The target is a DUF1330 domain-containing protein from Acinetobacter.

Target sequence (residues cited without a prefix): MSAYIILIRKELKNKDEMKTYTTLARQASQGFNAEPIVFYGQSIALENIESDGVAIIKFSSMQEAQDWYRSDAYQQAKKHRDLAGEYIVILTEGLS

Starting antibody Fv (heavy chain H:, light chain L:, each numbered sequentially): VH: QVQLVQSGAEVKKPGASVKVSCKAFGYTFTSSGIHWVRQAPGQGLEWVGWIRPNDGGARYAQKFQGRVTMTRDTSISTAYMELSRLRSDDTAVYYCARPLFSENELGYSWGQGTMVTVSS VL: DIQMTQSPSSVSASVGDRVTIACQASQYIYYVLNWYQQRPGKAPQLLIYADDRLQSGVPSRFSGSGSGTDFTLTINSLQPEDFATYYCQQPPAHLWTFGGGTKLEIK

Predicted complex (target, then binder):
Amino acid sequence: MSAYIILIRKELKNKDEMKTYTTLARQASQGFNAEPIVFYGQSIALENIESDGVAIIKFSSMQEAQDWYRSDAYQQAKKHRDLAGEYIVILTEGLS
Amino acid sequence: QVQLVQSGAEVKKPGASVKVSCKAFGYTFTSSGIHWVRQAPGQGLEWVGWIRPNDGGARYAQKFQGRVTMTRDTSISTAYMELSRLRSDDTAVYYCARPLFSENELGYSWGQGTMVTVSS
Amino acid sequence: DIQMTQSPSSVSASVGDRVTIACQASQYIYYVLNWYQQRPGKAPQLLIYADDRLQSGVPSRFSGSGSGTDFTLTINSLQPEDFATYYCQQPPAHLWTFGGGTKLEIK
Repeated sequence: MSAYIILIRKELKNKDEMKTYTTLARQASQGFNAEPIVFYGQSIALENIESDGVAIIKFSSMQEAQDWYRSDAYQQAKKHRDLAGEYIVILTEGLS
Repeated sequence: QVQLVQSGAEVKKPGASVKVSCKAFGYTFTSSGIHWVRQAPGQGLEWVGWIRPNDGGARYAQKFQGRVTMTRDTSISTAYMELSRLRSDDTAVYYCARPLFSENELGYSWGQGTMVTVSS
Repeated sequence: DIQMTQSPSSVSASVGDRVTIACQASQYIYYVLNWYQQRPGKAPQLLIYADDRLQSGVPSRFSGSGSGTDFTLTINSLQPEDFATYYCQQPPAHLWTFGGGTKLEIK
């Protein structure tokens, strides 16, 4: 069963920290079967939230996505994401 | 201090196989993927594939599908790339590389390269 | 698959010159464009990451610019050690893509 990390950026606060995060997070994902399928393209907030960007990363399983999120490499990247902007992040199982 | 140390130069005949090793030092080997990149004399950089040392999962560039196998031995922190059915246009320097995760080092650590020469 | 088209393939220039190298991605990319310098017989070395961020230890005469699909590496006041081949690179998860390279030669 595929799994998806959905990152909804509510507000970008620091562009330089966002660049650092994006670089570190992409490098952290190279140890995993992670595939960005949505990556900050045009997005429109239709209901109940303001958002200026969305990323969706596909993983081969819920366990792999959790291992990625909990990895030392990703947690180091996340320190920069916390400074870069405000996010909602959800891990969910896919249909196939 | 992160280092990737590769095996020495190889000379092979067409049709043979070569296995290049890449030994990792200075970090937890299973914490990141290892990329393999080659460069023929006078030519640009060409990605061959990568391996995830944790479970041995690998992805290969389409050009190399069916001829390349990437493996690792986690007990000695070593990744391997084996290329079979060699032909003269496989002559190149083969590099391994891994991502860096330091606040001040956001690029990649590269091995020193392994020259593989394929000649009849 | 994203393709990276790099131009020009070679440039002749003199010490002190300003040189500009272009890279075009076949698809929009977001904060992941890298630039590498490679001297003969050496592994590539990172110059620029995240489109326009200088790697630690890289002289300020190097700069990156652009976004999306069109990117530029600029070298101001060229020095003798800058004569090398330059590559742009897009490193998605498992599929690295390199530009064809730009060889910078002494005039």

All structures and shifts in binding described here are computed predictions, not measurements.

## Round 1: L:Arg53

The first change is L:Arg53 to Leu, in CDR-L2. The arginine lies against Lys19 and hydrogen-bonds to Thr20 and the Asp16 backbone. Predicted affinity decreases sharply, and the starting design remains the current lead. The variant has no reliable pose, plausibly because leucine cannot supply either hydrogen bond.

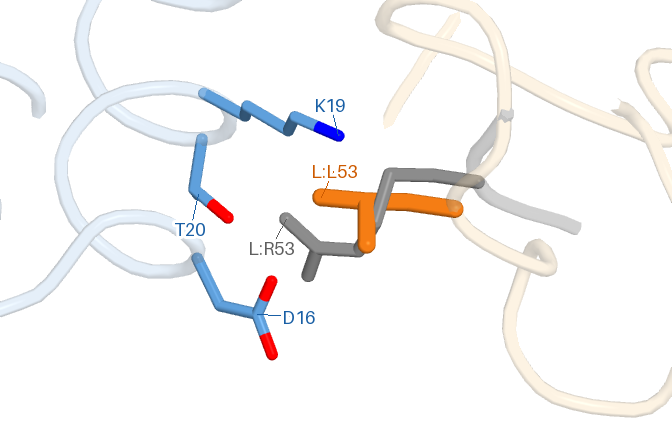
L:Arg53 (gray) to Leu (orange), with target residues Asp16, Lys19 and Thr20 in blue. Only one of the repeated predictions is pictured each time, with dashes for its possible hydrogen bonds; a bond that most other predictions lack is treated as absent in the text.

## Round 2: CDR-H3 and CDR-L1

This round combines H:Phe101 to Tyr, H:Glu103 to Asp, H:Tyr108 to Phe and L:Tyr31 to Arg. Between them, the original heavy-chain residues touch Gln27, Ala28, Gln30, Ala73 and His80, while L:Tyr31 covers Lys15, Met18, Lys19 and Thr22. The variant ranks far lower and cannot be placed with confidence. An arginine beside two target lysines may be costly, but no single change is isolated.

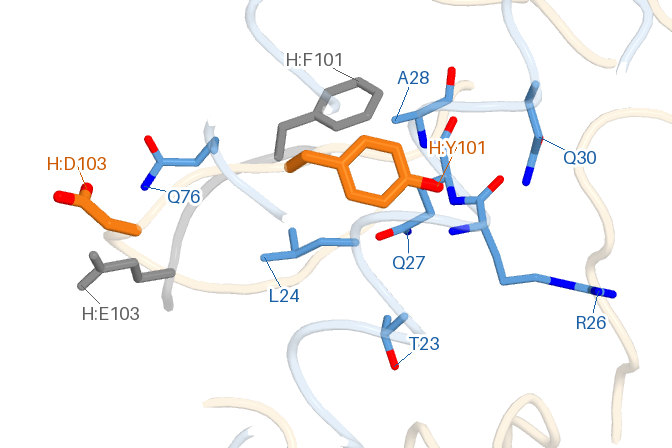
H:Phe101 to Tyr and H:Glu103 to Asp, overlaid on the earlier pose near target Leu24, Gln27 and Ala28.

## Round 3: L:Asp52

L:Asp52 to Gly replaces a CDR-L2 residue that forms a salt bridge with Lys19. The calculation strongly disfavors it. No dependable pose emerges; glycine gives up the charge pair and may also loosen the loop.

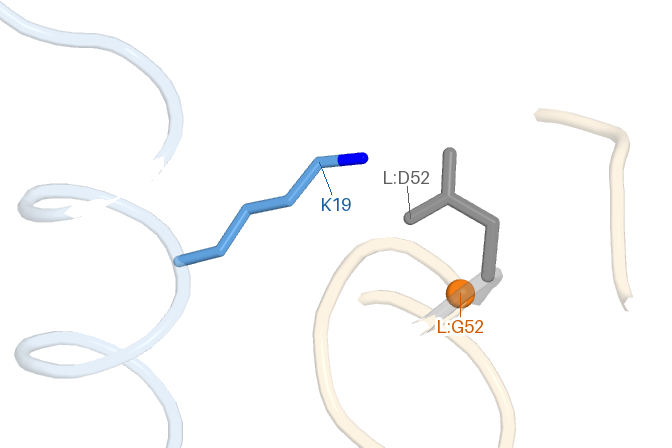
L:Asp52 to Gly, overlaid on the earlier pose beside target Lys19.

## Round 4: L:Tyr30

In CDR-L1, L:Tyr30 to Glu replaces a residue that hydrogen-bonds to Arg9 and rests against Phe39 and Tyr40. The variant comes out ahead in the prediction and becomes the current lead. Glutamate still touches Tyr40 and forms a salt bridge with Arg9, the likely source of the gain. Neighboring L:Ile29 takes up the contact with Phe39.

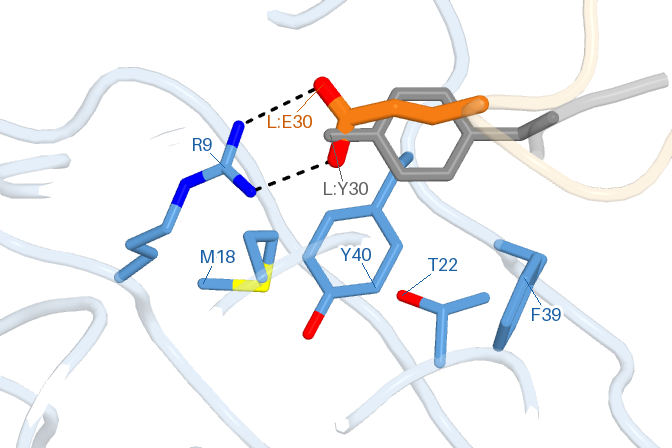
L:Tyr30 to Glu, with target Arg9, Phe39 and Tyr40.

## Round 5: H:Arg52

Next comes H:Arg52 to Ser, in CDR-H2. The arginine touches Gly31 and Phe32, hydrogen-bonds to the Gly31 backbone and pairs with Glu64. Predicted affinity is about the same, so the current lead stays. Serine only grazes Gly31, but new hydrogen bonds from H:Asn54 to the Gly31 backbone and H:Asp55 to Asn33 may compensate.

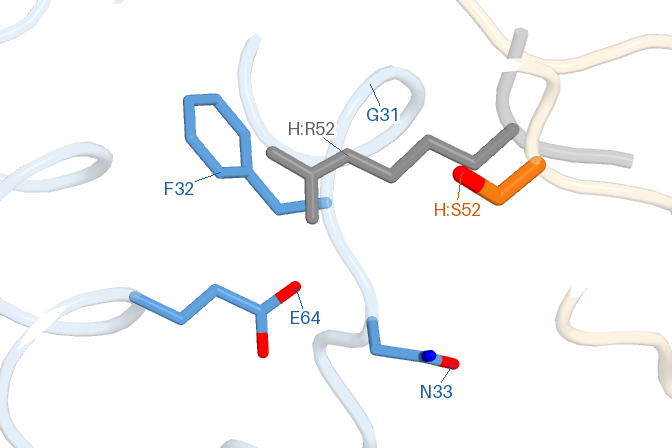
H:Arg52 to Ser, with target Gly31, Phe32, Asn33 and Glu64.

## Round 6: L:Ala93

L:Ala93 to Ile enlarges a CDR-L3 residue that sits against Pro36. The variant ranks level with the current lead and is not kept. Isoleucine also reaches Ser29 and Ala34, and its backbone hydrogen-bonds to Gln30, yet these added contacts bring no clear predicted benefit.

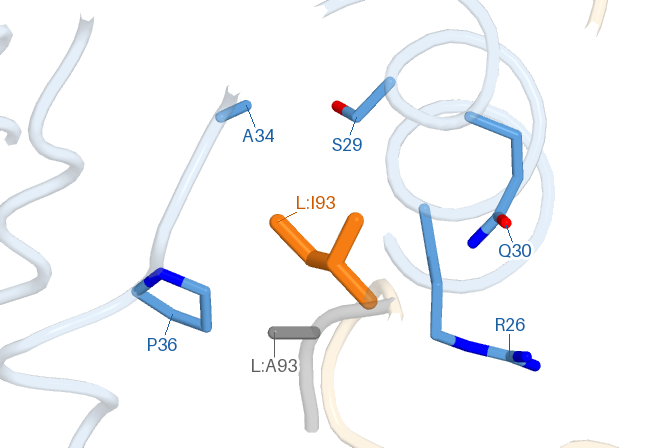
L:Ala93 to Ile, with target Ser29, Gln30, Ala34 and Pro36.

## Round 7: H:Arg59

H:Arg59 to Asn alters a CDR-H2 residue salt-bridged to Glu35. The calculation shows no real preference, and the arginine stays. Asparagine makes no lasting target contact, and the bridge from H:Arg52 to Glu64 also disappears, suggesting that these charge pairs contribute little.

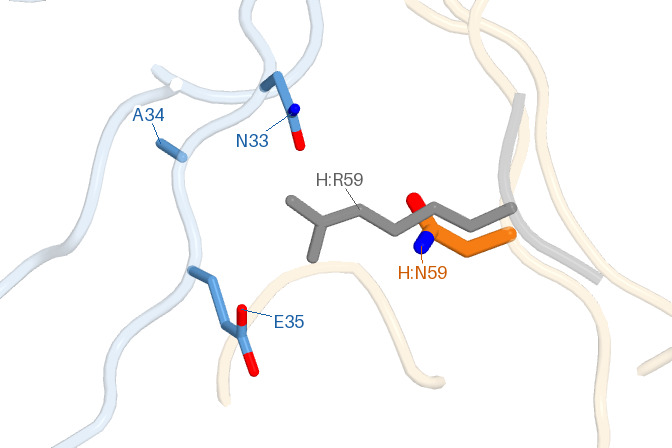
H:Arg59 to Asn, with target Asn33, Ala34 and Glu35.

## Round 8: L:Ala50

L:Ala50 to Glu puts an acid in CDR-L2 where alanine touches Lys19. By the model, this variant is less likely to bind, and it is set aside. Glutamate keeps that contact and hydrogen-bonds to Thr23, but forms no salt bridge. Confining an unpaired charge may be the cost, along with packing lost elsewhere at Ala28, Phe32 and Phe39.

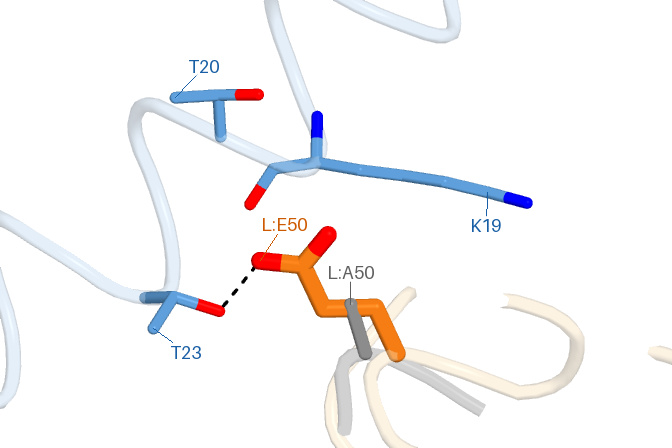
L:Ala50 to Glu, with target Lys19, Thr20 and Thr23.

## Round 9: CDR-H2 and CDR-H3

The changes are H:Asp55 to His, H:Leu100 to Thr, H:Leu106 to Met and H:Gly107 to Tyr. Beforehand, H:Asp55 brushes Asn33, H:Leu106 meets Thr23, and the other two hydrogen-bond to Gln27 through their backbones. Predicted affinity hardly moves, and none is kept. Methionine skims Thr23 and Arg26, while the other three hold no stable contact. New packing of H:Phe101 against Thr23 may partly offset the losses.

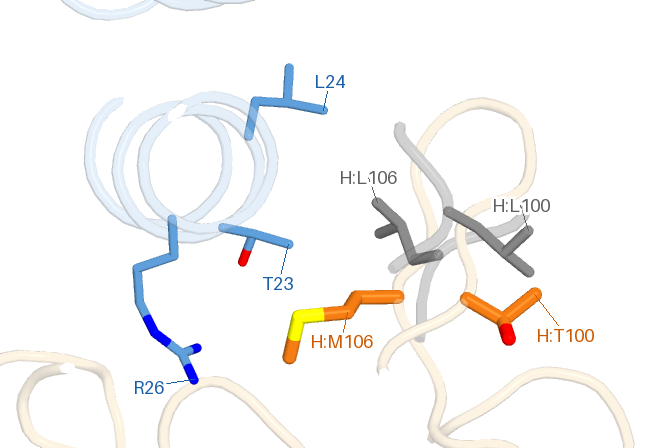
H:Leu106 to Met and H:Leu100 to Thr, with target Thr23, Leu24 and Arg26.

## Round 10: Four light-chain positions

This variant carries L:Tyr49 to Thr, L:Arg53 to His, L:Pro92 to Asp and L:Ala93 to Asp. The framework tyrosine touches Thr23, the arginine engages Asp16, Lys19 and Thr20, and both CDR-L3 residues lie by Pro36. The combination comes out far behind in the prediction, with no trustworthy pose. Losing L:Arg53 is a plausible cause, given round 1, though the other changes may contribute.

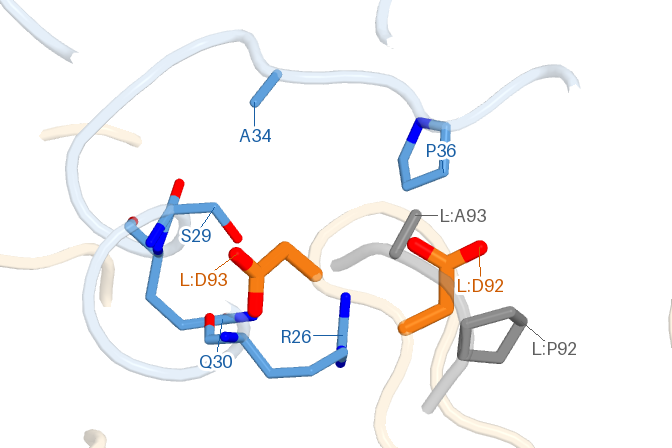
L:Ala93 to Asp and L:Pro92 to Asp, overlaid on the earlier pose near target Arg26, Ala34 and Pro36.

## Round 11: Loops of both chains

Here H:Ser32 to Tyr and H:Glu103 to Asn join L:Tyr31 to Asn and L:Ala93 to Ile. The serine lightly touches Gln30 and Gly31, the glutamate meets Thr20, the tyrosine covers Met18, Lys19 and Thr22, and the alanine contacts Pro36. The variant ranks far lower, and its pose is uncertain. As in round 2, L:Tyr31 is replaced, which suggests that its ring matters on this helix, although neither round tests it alone.

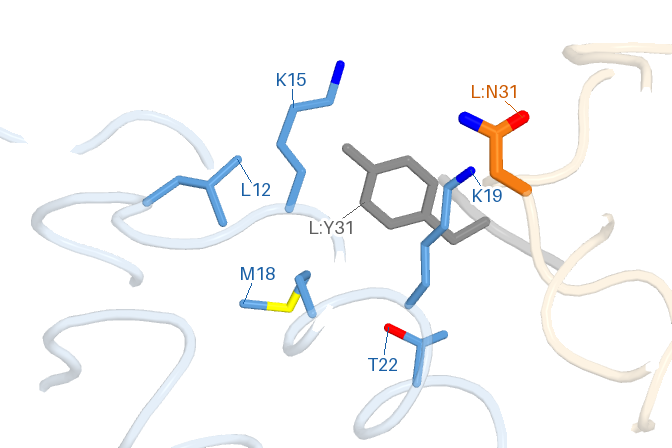
L:Tyr31 to Asn, with target Met18, Lys19 and Thr22.

## Round 12: H:Arg52

H:Arg52 to Asn revisits the residue that contacts Gly31, Phe32 and Glu64. Predicted affinity increases, and the variant becomes the current lead. Asparagine hydrogen-bonds to Asn33, while H:Trp50, H:Asn54 and H:Asp55 gain bonds to Gln30, Gly31 and Asn33, respectively. Serine also allows the last two in round 5, so asparagine's own bond to the target loop may help explain the difference.

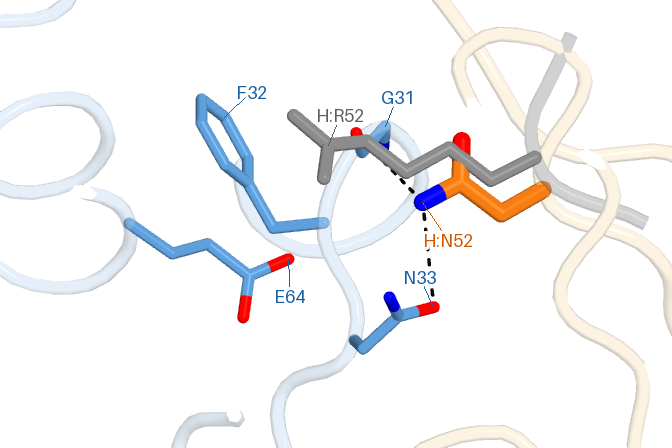
H:Arg52 to Asn, with target Gly31, Phe32, Asn33 and Glu64.

## Round 13: L:Pro92

L:Pro92 to Leu changes a CDR-L3 residue that now has no consistent target contact. The calculation strongly favors the variant, making it the current lead. Leucine settles against Phe39, as does L:Val32 in place of L:Ile29, and L:Tyr28 meets Tyr40. Fuller burial of this aromatic patch probably explains the gain, and removing proline may let the loop adjust.

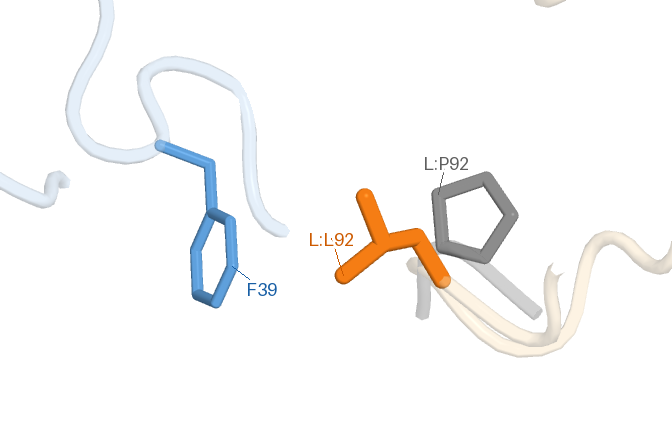
L:Pro92 to Leu, with target Phe39.

## Round 14: CDR-H3 and CDR-L3

This round combines H:Pro99 to Leu, H:Leu100 to Asp, L:Pro91 to Asp and L:Ala93 to Ile. H:Pro99 touches Gln30, H:Leu100 grazes Gln27, L:Pro91 meets Arg26, and L:Ala93 lies against Glu35 and Pro36. The variant ranks higher, and all four changes enter the current lead.

L:Asp91 forms a salt bridge with Arg26, H:Leu99 spans Arg26, Gln27 and Gln30, and L:Ile93 covers Ser29, Ala34 and Pro36. H:Asp100 has no stable target partner. The charge pair and broader packing may both help, but credit cannot be assigned; L:Ile93 alone is neutral in round 6.

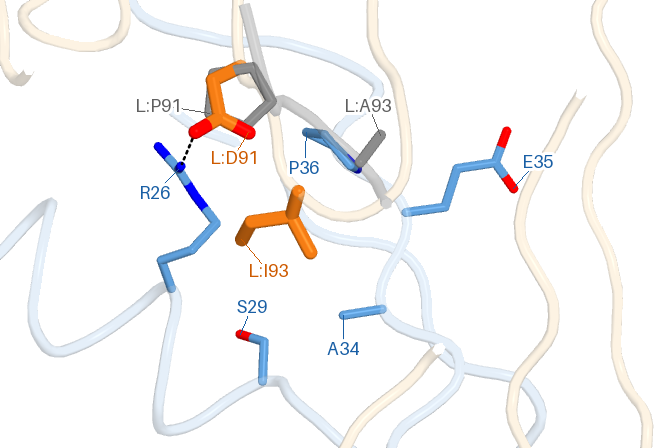
L:Ala93 to Ile and L:Pro91 to Asp, with target Arg26, Ser29, Ala34 and Pro36.

## Round 15: H:Ser31

H:Ser31 to Asn alters a CDR-H1 residue in faint contact with Gln30 and Gly31. The prediction is essentially a tie, so serine stays. Asparagine touches the same residues just as lightly, as might be expected at the rim of an interface.

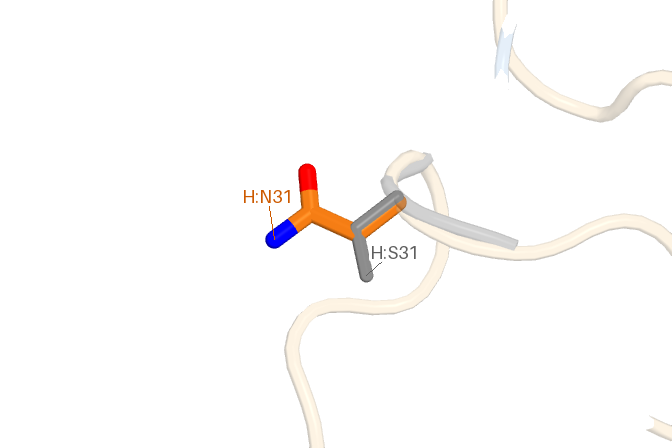
H:Ser31 to Asn, with no target residue near enough to be drawn.

## Round 16: L:Tyr28

L:Tyr28 to Phe removes the hydroxyl from a CDR-L1 ring resting on Tyr40. The variant ranks about the same, and the current lead stands. Phenylalanine makes glancing contacts with Phe39, Tyr40 and Gly41, and the hydroxyl appears to add little.

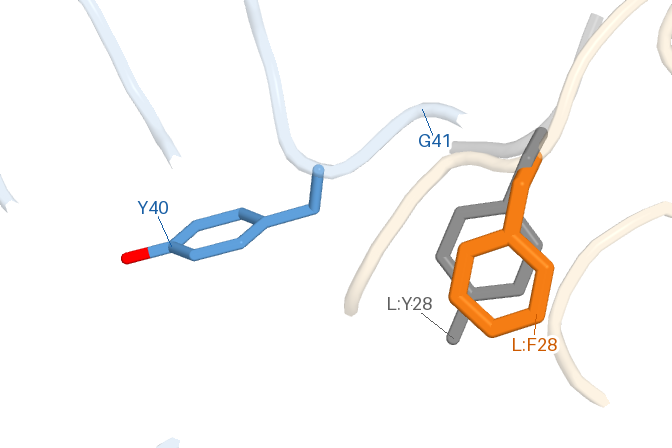
L:Tyr28 to Phe, with target Tyr40 and Gly41.

## What the predictions favor

The best design overall comes from round 14 and ranks far higher than the start. It carries H:Asn52, H:Leu99, H:Asp100, L:Glu30, L:Asp91, L:Leu92 and L:Ile93.

Final sequence: VH: QVQLVQSGAEVKKPGASVKVSCKAFGYTFTSSGIHWVRQAPGQGLEWVGWINPNDGGARYAQKFQGRVTMTRDTSISTAYMELSRLRSDDTAVYYCARLDFSENELGYSWGQGTMVTVSS VL: DIQMTQSPSSVSASVGDRVTIACQASQYIEYVLNWYQQRPGKAPQLLIYADDRLQSGVPSRFSGSGSGTDFTLTINSLQPEDFATYYCQQDLIHLWTFGGGTKLEIK

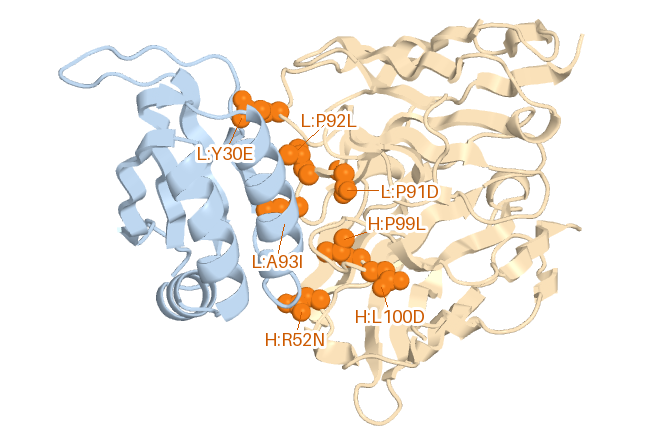
The final complex, with the target pale blue, the binder pale orange and side chains that differ from the start as orange spheres.

The predictions favor acids that pair with the target's basic residues: L:Glu30 with Arg9, L:Asp52 with Lys19 and, less certainly, L:Asp91 with Arg26. They also favor a nonpolar side chain, L:Leu92, against Phe39, and a compact hydrogen-bonding one, H:Asn52, at the loop from Gly31 to Asn33. Along the target helix, they support keeping L:Arg53 for its bonds to Asp16 and Thr20, and probably the aromatic ring of L:Tyr31.

The changes to avoid, by the model, are those that strip the polar contacts from L:Asp52 or L:Arg53, or put glutamate in place of the small L:Ala50. An acid appears to help where it forms a salt bridge, and extra contacts alone do not ensure higher predicted affinity.